# Mutating a nanobody against a YolD-like protein

The target is a YolD-like family protein from Bacillaceae: MTEWENLLRNWQLENKLLRVEYLTAKKGKSSFSGRLLQFYPDTRTLIFYMDDTKSVISLYLNQIENINAD

The starting binder is this nanobody, numbered sequentially along its chain: EVQLLESGGGEVQPGGSLRLSCAASGFIIVFQSISWYRQAPGKQREWVSVIRIEGPTEYAESVKGRFTISRDNAKNTLYLQMSSLRAEDTAVYYCARFSYRYDPGEYASWGQGTLVTVKP

Predicted starting complex, target first:
């Protein structure tokens, strides 16, 4: 298990509030504050609850530009 | 607090090599797209290279084939290996946390940088 997978698991278990920036299909940047619900290492998929909109988003790791726990 | 500290600059002859380091604290670099930028005297700051959370590394055309961006996740440190250095590479080099390769984002912070001088 890699160090970054351990960090994601800790964030998931702690229900850590994260700031996530990601790229959209329009090549624009989008962001939200939310919590990591699940990650799937094999498909490199992360599922977040978005606190801002009270909804769920599924992102591939290659769509994500930044995840910040501050 | 979030910090990025650049080091490894110095004087070098044309054709020489240097490795720059950017030590990160207050955040985990593997979950950040992080870029190198440079600013030559009297010029605007220009993008050099980016390493992404996942995806290909990218380089400005002027440095492609000569510079290699990398990171060491255990040391939370970003690197820029520079080779075949030319006078036009003389600049202060900065690392920056940002979300898009051509746009430094809302909160790209700039430290003091590290000076690279390629002797004429």
């Amino acid at each position: 298990m890699t160090e970054w997978e351990n960090l994601l698991r800790n964030w998931q278990l702690e229900n850590k509030l994260l700031r996530v920036e990601y790229l959209t299909a329009k090549k624009g940047k989008s962001s939200f504050s939310g919590r990591l619900l699940q990650f799937y290492p094999d498909t490199r998929t992360l599922i977040f609850y978005m606190d801002d909109t009270k909804s769920v988003i599924s992102l591939y790791l290659n769509q994500i530009e930044n995840i910040n726990a501050d | 607090e979030v910090q990025l500290l650049e080091s490894g600059g110095g004087e070098v002859q044309p054709g020489g090599s240097l490795r720059l380091s950017c030590a990160a604290s207050g955040f985990i670099i593997v979950f950040q797209s992080i870029s190198w930028y440079r600013q030559a005297p009297g010029k605007q700051r220009e993008w050099v290279s980016v390493i992404r959370i996942e995806g290909p590394t990218e380089y400005a055309e002027s440095v492609k084939g000569r510079f290699t961006i990398s990171r060491d996740n255990a040391k939370n440190t970003l690197y820029l290996q520079m080779s075949s250095l030319r006078a036009e590479d003389t600049a202060v080099y900065y690392c920056a946390r940002f979300s898009y390769r051509y746009d430094p984002g809302e909160y790209a912070s700039w430290g003091q940088g590290t000076l690279v001088t390629v002797k004429p």

Nothing here is measured in a laboratory: the structures are computed, and each outcome is judged from the predicted interface.

Round 1. With E to D at position 106, the binder likely ranks alongside the starting design. This CDR3 mutation shortens the side chain and keeps its negative charge. The starting design cannot be placed reliably on the target, and D106 makes no persistent contact in the variant. E106 stays.

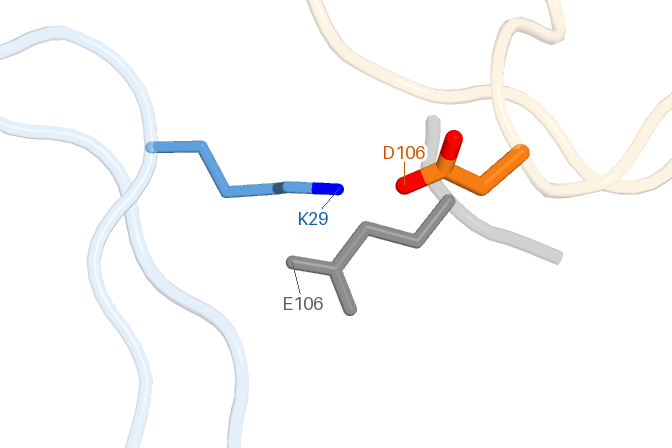
E to D at binder position 106 with target K29, showing the old side chain in gray, the new one in orange and the target residue in blue. Only one of the repeated predictions is pictured each time, with dashes for its possible hydrogen bonds; the text follows the consensus of the predictions, so the two can differ.

Round 2. Against the starting design, E to W at position 106 is predicted to leave the nanobody a poorer binder. Neither version has a dependable placement. Since aspartate is tolerated here, the cost may come from the lost charge or the bulky indole ring.

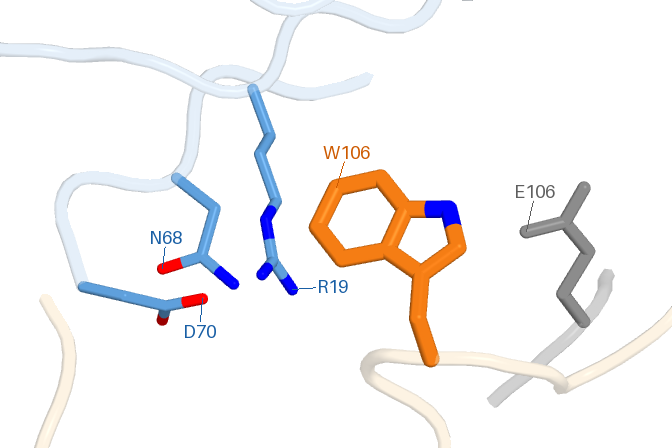
E to W at binder position 106 with target R19, N68 and D70, the old binder overlaid on the new pose.

Round 3. For binding to the target, E to A at position 54 is predicted to be harmful. The mutation trims an acidic CDR2 side chain to a methyl group. With the binding geometry uncertain before and after, no particular contact explains the loss.

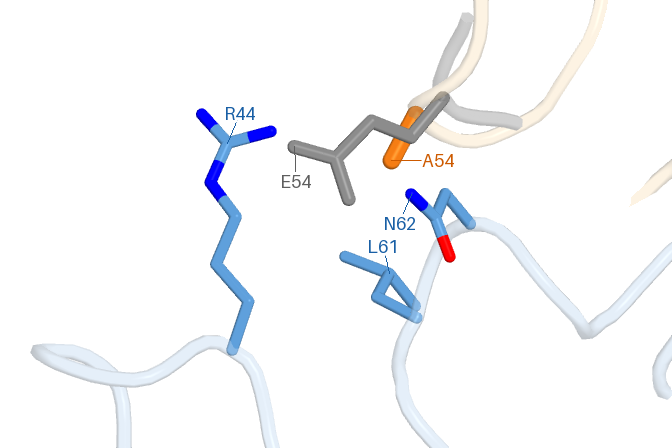
E to A at binder position 54, with target R44, L61 and N62.

Round 4. Carrying I to K at position 53, the binder is expected to bind worse than the starting design. A branched hydrocarbon in CDR2 gives way to a long, positively charged chain. The position may prefer a nonpolar residue, although neither complex is defined well enough to show why.

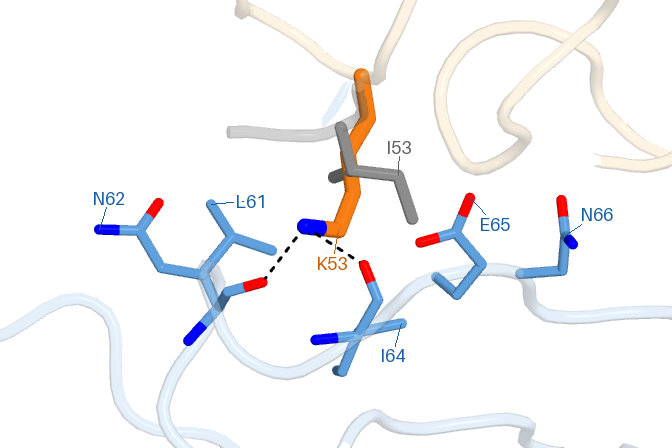
I to K at binder position 53, with target L61, N62, I64, E65 and N66.

Round 5. The variant with E to S at position 54 is a weaker predicted binder than the starting design. Its placement is again unresolved. Serine and alanine both fall short, which suggests that glutamate's charge or reach matters and that a small polar group is no substitute.

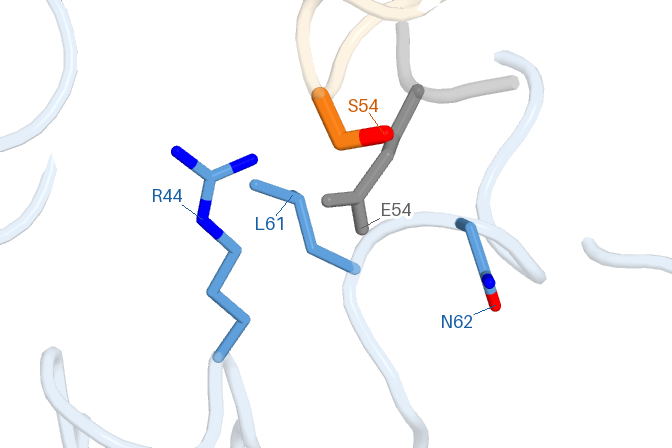
E to S at binder position 54, with target R44, L61 and N62.

Round 6. With Q to N at position 32, the binder likely ranks above the starting design. It now takes up a defined position, with N32 in CDR1 resting against target N66 and hydrogen bonding to target N68. Asparagine is a methylene shorter than glutamine, which may set its amide at a better distance from this target strand. The mutation is carried forward.

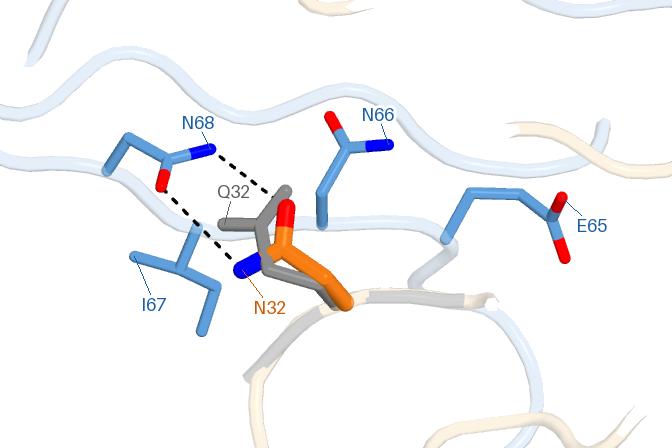
Q to N at binder position 32, with target E65, N66, I67 and N68.

Round 7. Against the best design so far, S to H at position 33 is predicted to leave a far poorer binder. S33 in CDR1 pairs its backbone with that of target E65 and makes further hydrogen bonds to that residue's backbone and side chain. With histidine, the complex is no longer well defined, perhaps because a ring cannot fit where the backbones run so close.

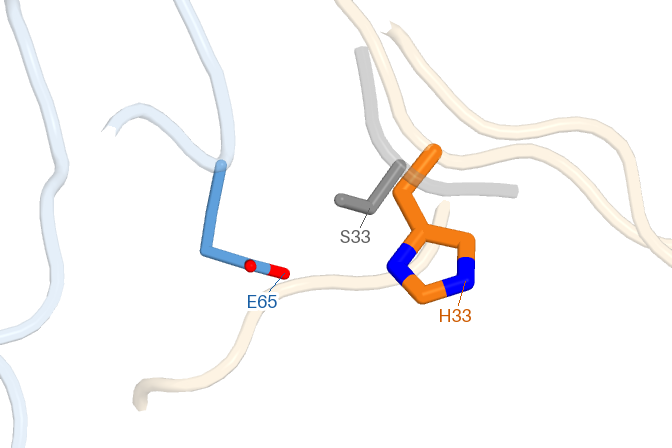
S to H at binder position 33, with target E65.

Round 8. For binding to the target, F to T at position 27 is computed to be harmful. F27 in CDR1 only grazes target N68, whereas T27 hydrogen bonds to it, and binder R97 gains packing against target N66. These added contacts do not explain the decline. The aromatic ring may help support the loop, and F27 stays.

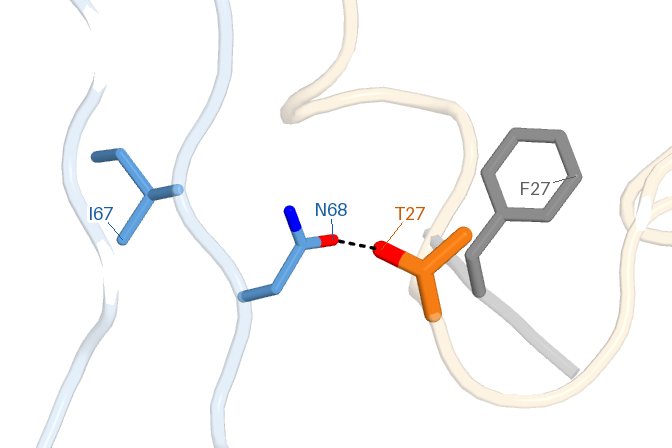
F to T at binder position 27, with target I67 and N68.

Round 9. Carrying P to W at position 104, the binder is predicted to bind much like the best design so far. Neither residue makes a lasting contact with the target, which probably explains why this CDR3 position tolerates such a large change. P104 is retained.

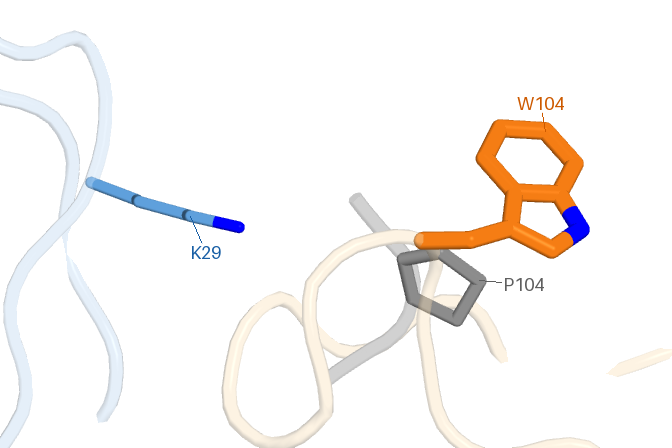
P to W at binder position 104, with target K29.

Round 10. The variant with R to N at position 52 is modelled as a far weaker binder than the best design so far. R52 in CDR2 forms a salt bridge with target E65 and a hydrogen bond to the backbone of target N62. Asparagine lacks arginine's charge and reach, a plausible reason why the variant has no reliable placement.

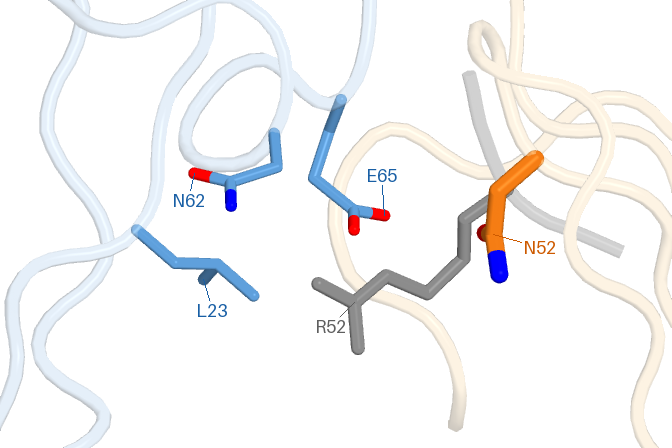
R to N at binder position 52, with target L23, N62 and E65.

Round 11. With R to K at position 97, the binder likely ranks below the best design so far. R97 in CDR3 brushes target N68, while K97 lightly touches both N66 and N68. The positive charge is preserved, and such faint contacts leave the loss unexplained.

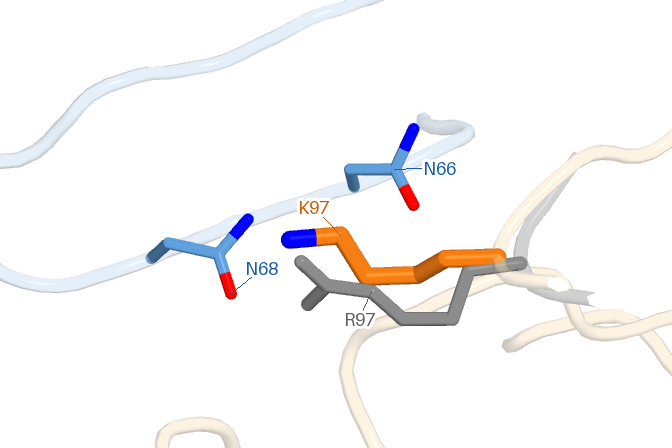
R to K at binder position 97, with target N66 and N68.

Round 12. Against the best design so far, I to E at position 53 is predicted to give a far poorer binder. I53 nestles against target L61, I64, E65 and N66, but the glutamate variant cannot be positioned with confidence. A carboxylate is probably costly to bury beside L61 and I64, and E65 may repel it.

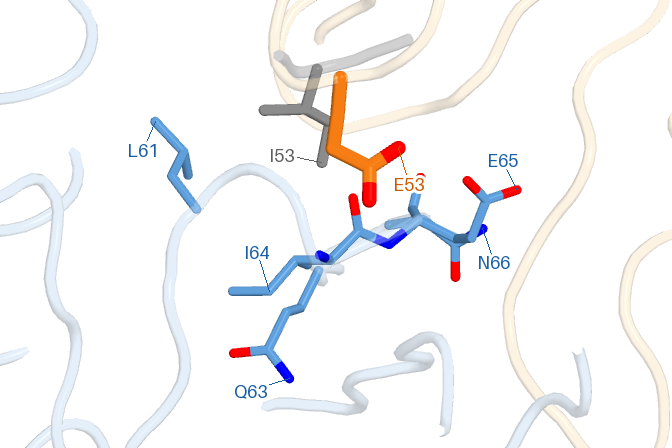
I to E at binder position 53 with target L61 and Q63 to N66, the variant overlaid on the earlier pose.

Round 13. For binding to the target, S to T at position 33 is predicted to be beneficial. T33 keeps the hydrogen bonds to the backbone of target E65. It trades the bond to the E65 side chain for packing, and its backbone gains a hydrogen bond to target N66. Threonine favors extended backbones and adds only a methyl group, so it may steady the pairing where histidine would crowd it. T33 is carried forward with N32.

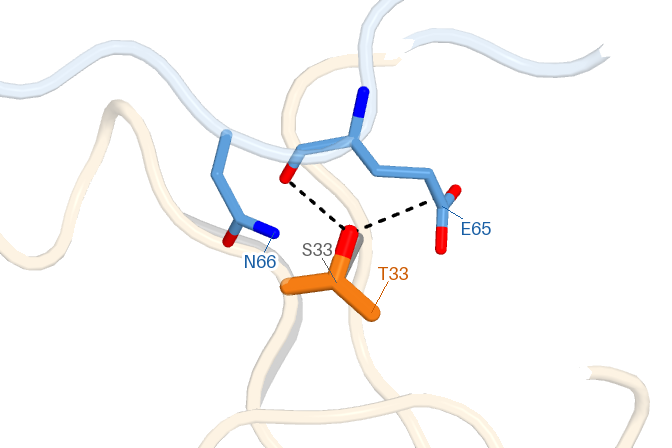
S to T at binder position 33, with target E65 and N66.

Round 14. Carrying I to N at position 53, the binder is expected to bind far worse than the best design so far. Isoleucine's packing against target L61, I64, E65 and N66 gives way to an uncertain placement. Asparagine is neutral and not much smaller, so polarity even without charge appears to suit this site badly.

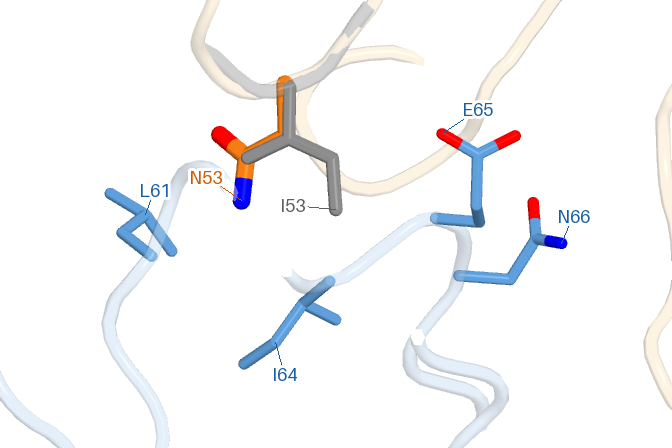
I to N at binder position 53 with target L61, I64, E65 and N66, the variant overlaid on the earlier pose.

Round 15. Against the target, R to H at position 97 makes for a better predicted binder. The residue itself only exchanges a glancing contact with target N68 for one with N66. Further along CDR3, however, new hydrogen bonds join the F98 backbone to target N66, and both S99 and the Y100 backbone to target E21. The compact, mostly neutral histidine may let the loop settle in a way that long, charged arginine and lysine do not. H97 is carried forward.

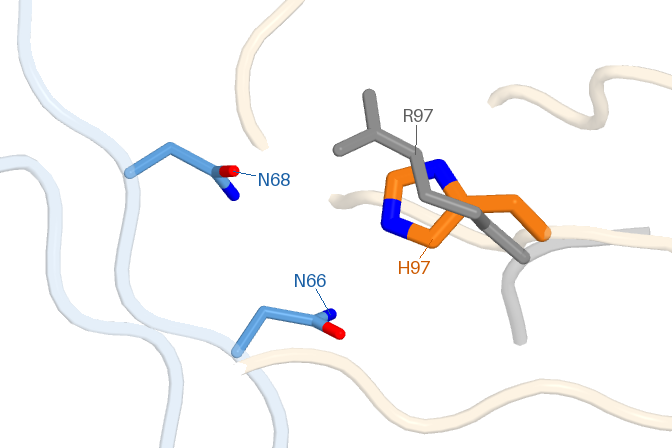
R to H at binder position 97, with target N66 and N68.

Round 16. The variant with I to W at position 53 is predicted to be a far weaker binder than the best design so far. W53 still lies against target L61 and I64 and reaches N62, but loses isoleucine's contacts with E65 and N66. The hydrogen bonds just gained by binder F98, S99 and Y100 also disappear. The large ring probably shifts the binder, so hydrophobicity alone seems insufficient here.

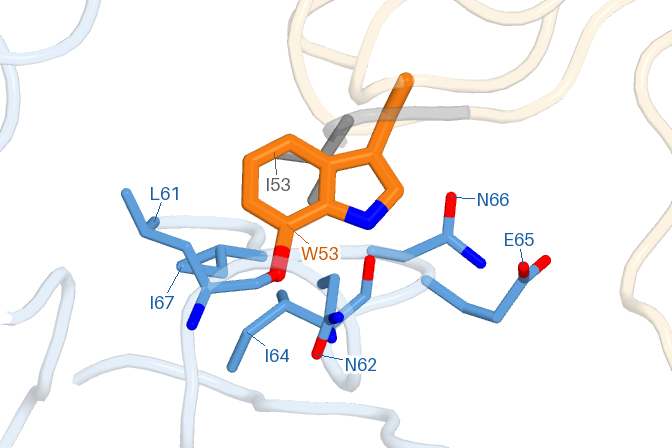
I to W at binder position 53, with target L61, N62 and I64 to I67.

The best design overall comes from round 15 and combines Q to N at position 32, S to T at position 33 and R to H at position 97. It is predicted to bind far better than the starting design, with a confidently modelled interface.

Its sequence is: EVQLLESGGGEVQPGGSLRLSCAASGFIIVFNTISWYRQAPGKQREWVSVIRIEGPTEYAESVKGRFTISRDNAKNTLYLQMSSLRAEDTAVYYCAHFSYRYDPGEYASWGQGTLVTVKP

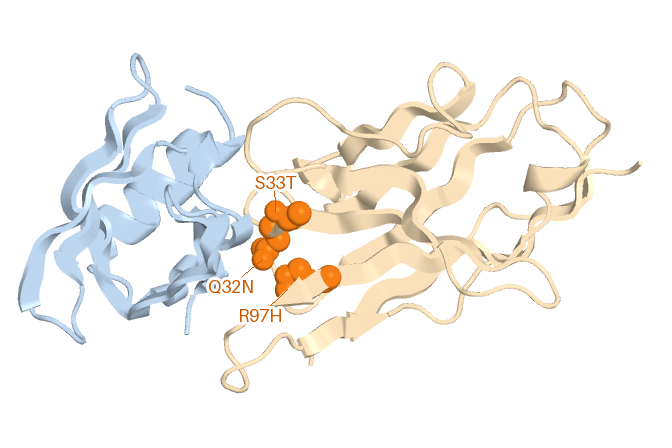
The final complex, with the target in pale blue, the binder in pale orange and the mutated side chains as orange spheres.

The predictions favor a binder whose CDR1 pairs with the target strand from E65 to N68. Binder F31 and T33 bond backbone to backbone with target I67 and E65, respectively. A short amide suits position 32, and position 33 prefers a small hydroxyl-bearing residue, threonine over serine. Binder I28 and F31 also cover the target's helical L7 and W11, with F31 extending to W4 and L8. Hydrophobic side chains look appropriate at both positions, though neither is varied here.

In CDR2, the predictions favor arginine at position 52, a medium-sized hydrophobic residue such as isoleucine at 53, and glutamate at 54. In the final model, binder E54 forms a salt bridge with target R44, which alanine and serine could not supply. In CDR3, histidine is preferred at 97, apparently because it helps F98, S99 and Y100 engage target N66 and E21. Binder Y100 also rests against target K29 and S30, while binder R101 and E106 form salt bridges with target D70 and K29, respectively.

The predictions argue most strongly against histidine at binder position 33, asparagine at 52, and a polar or oversized residue at 53. They also disfavor threonine at 27, small residues at 54, lysine at 97 and tryptophan at 106.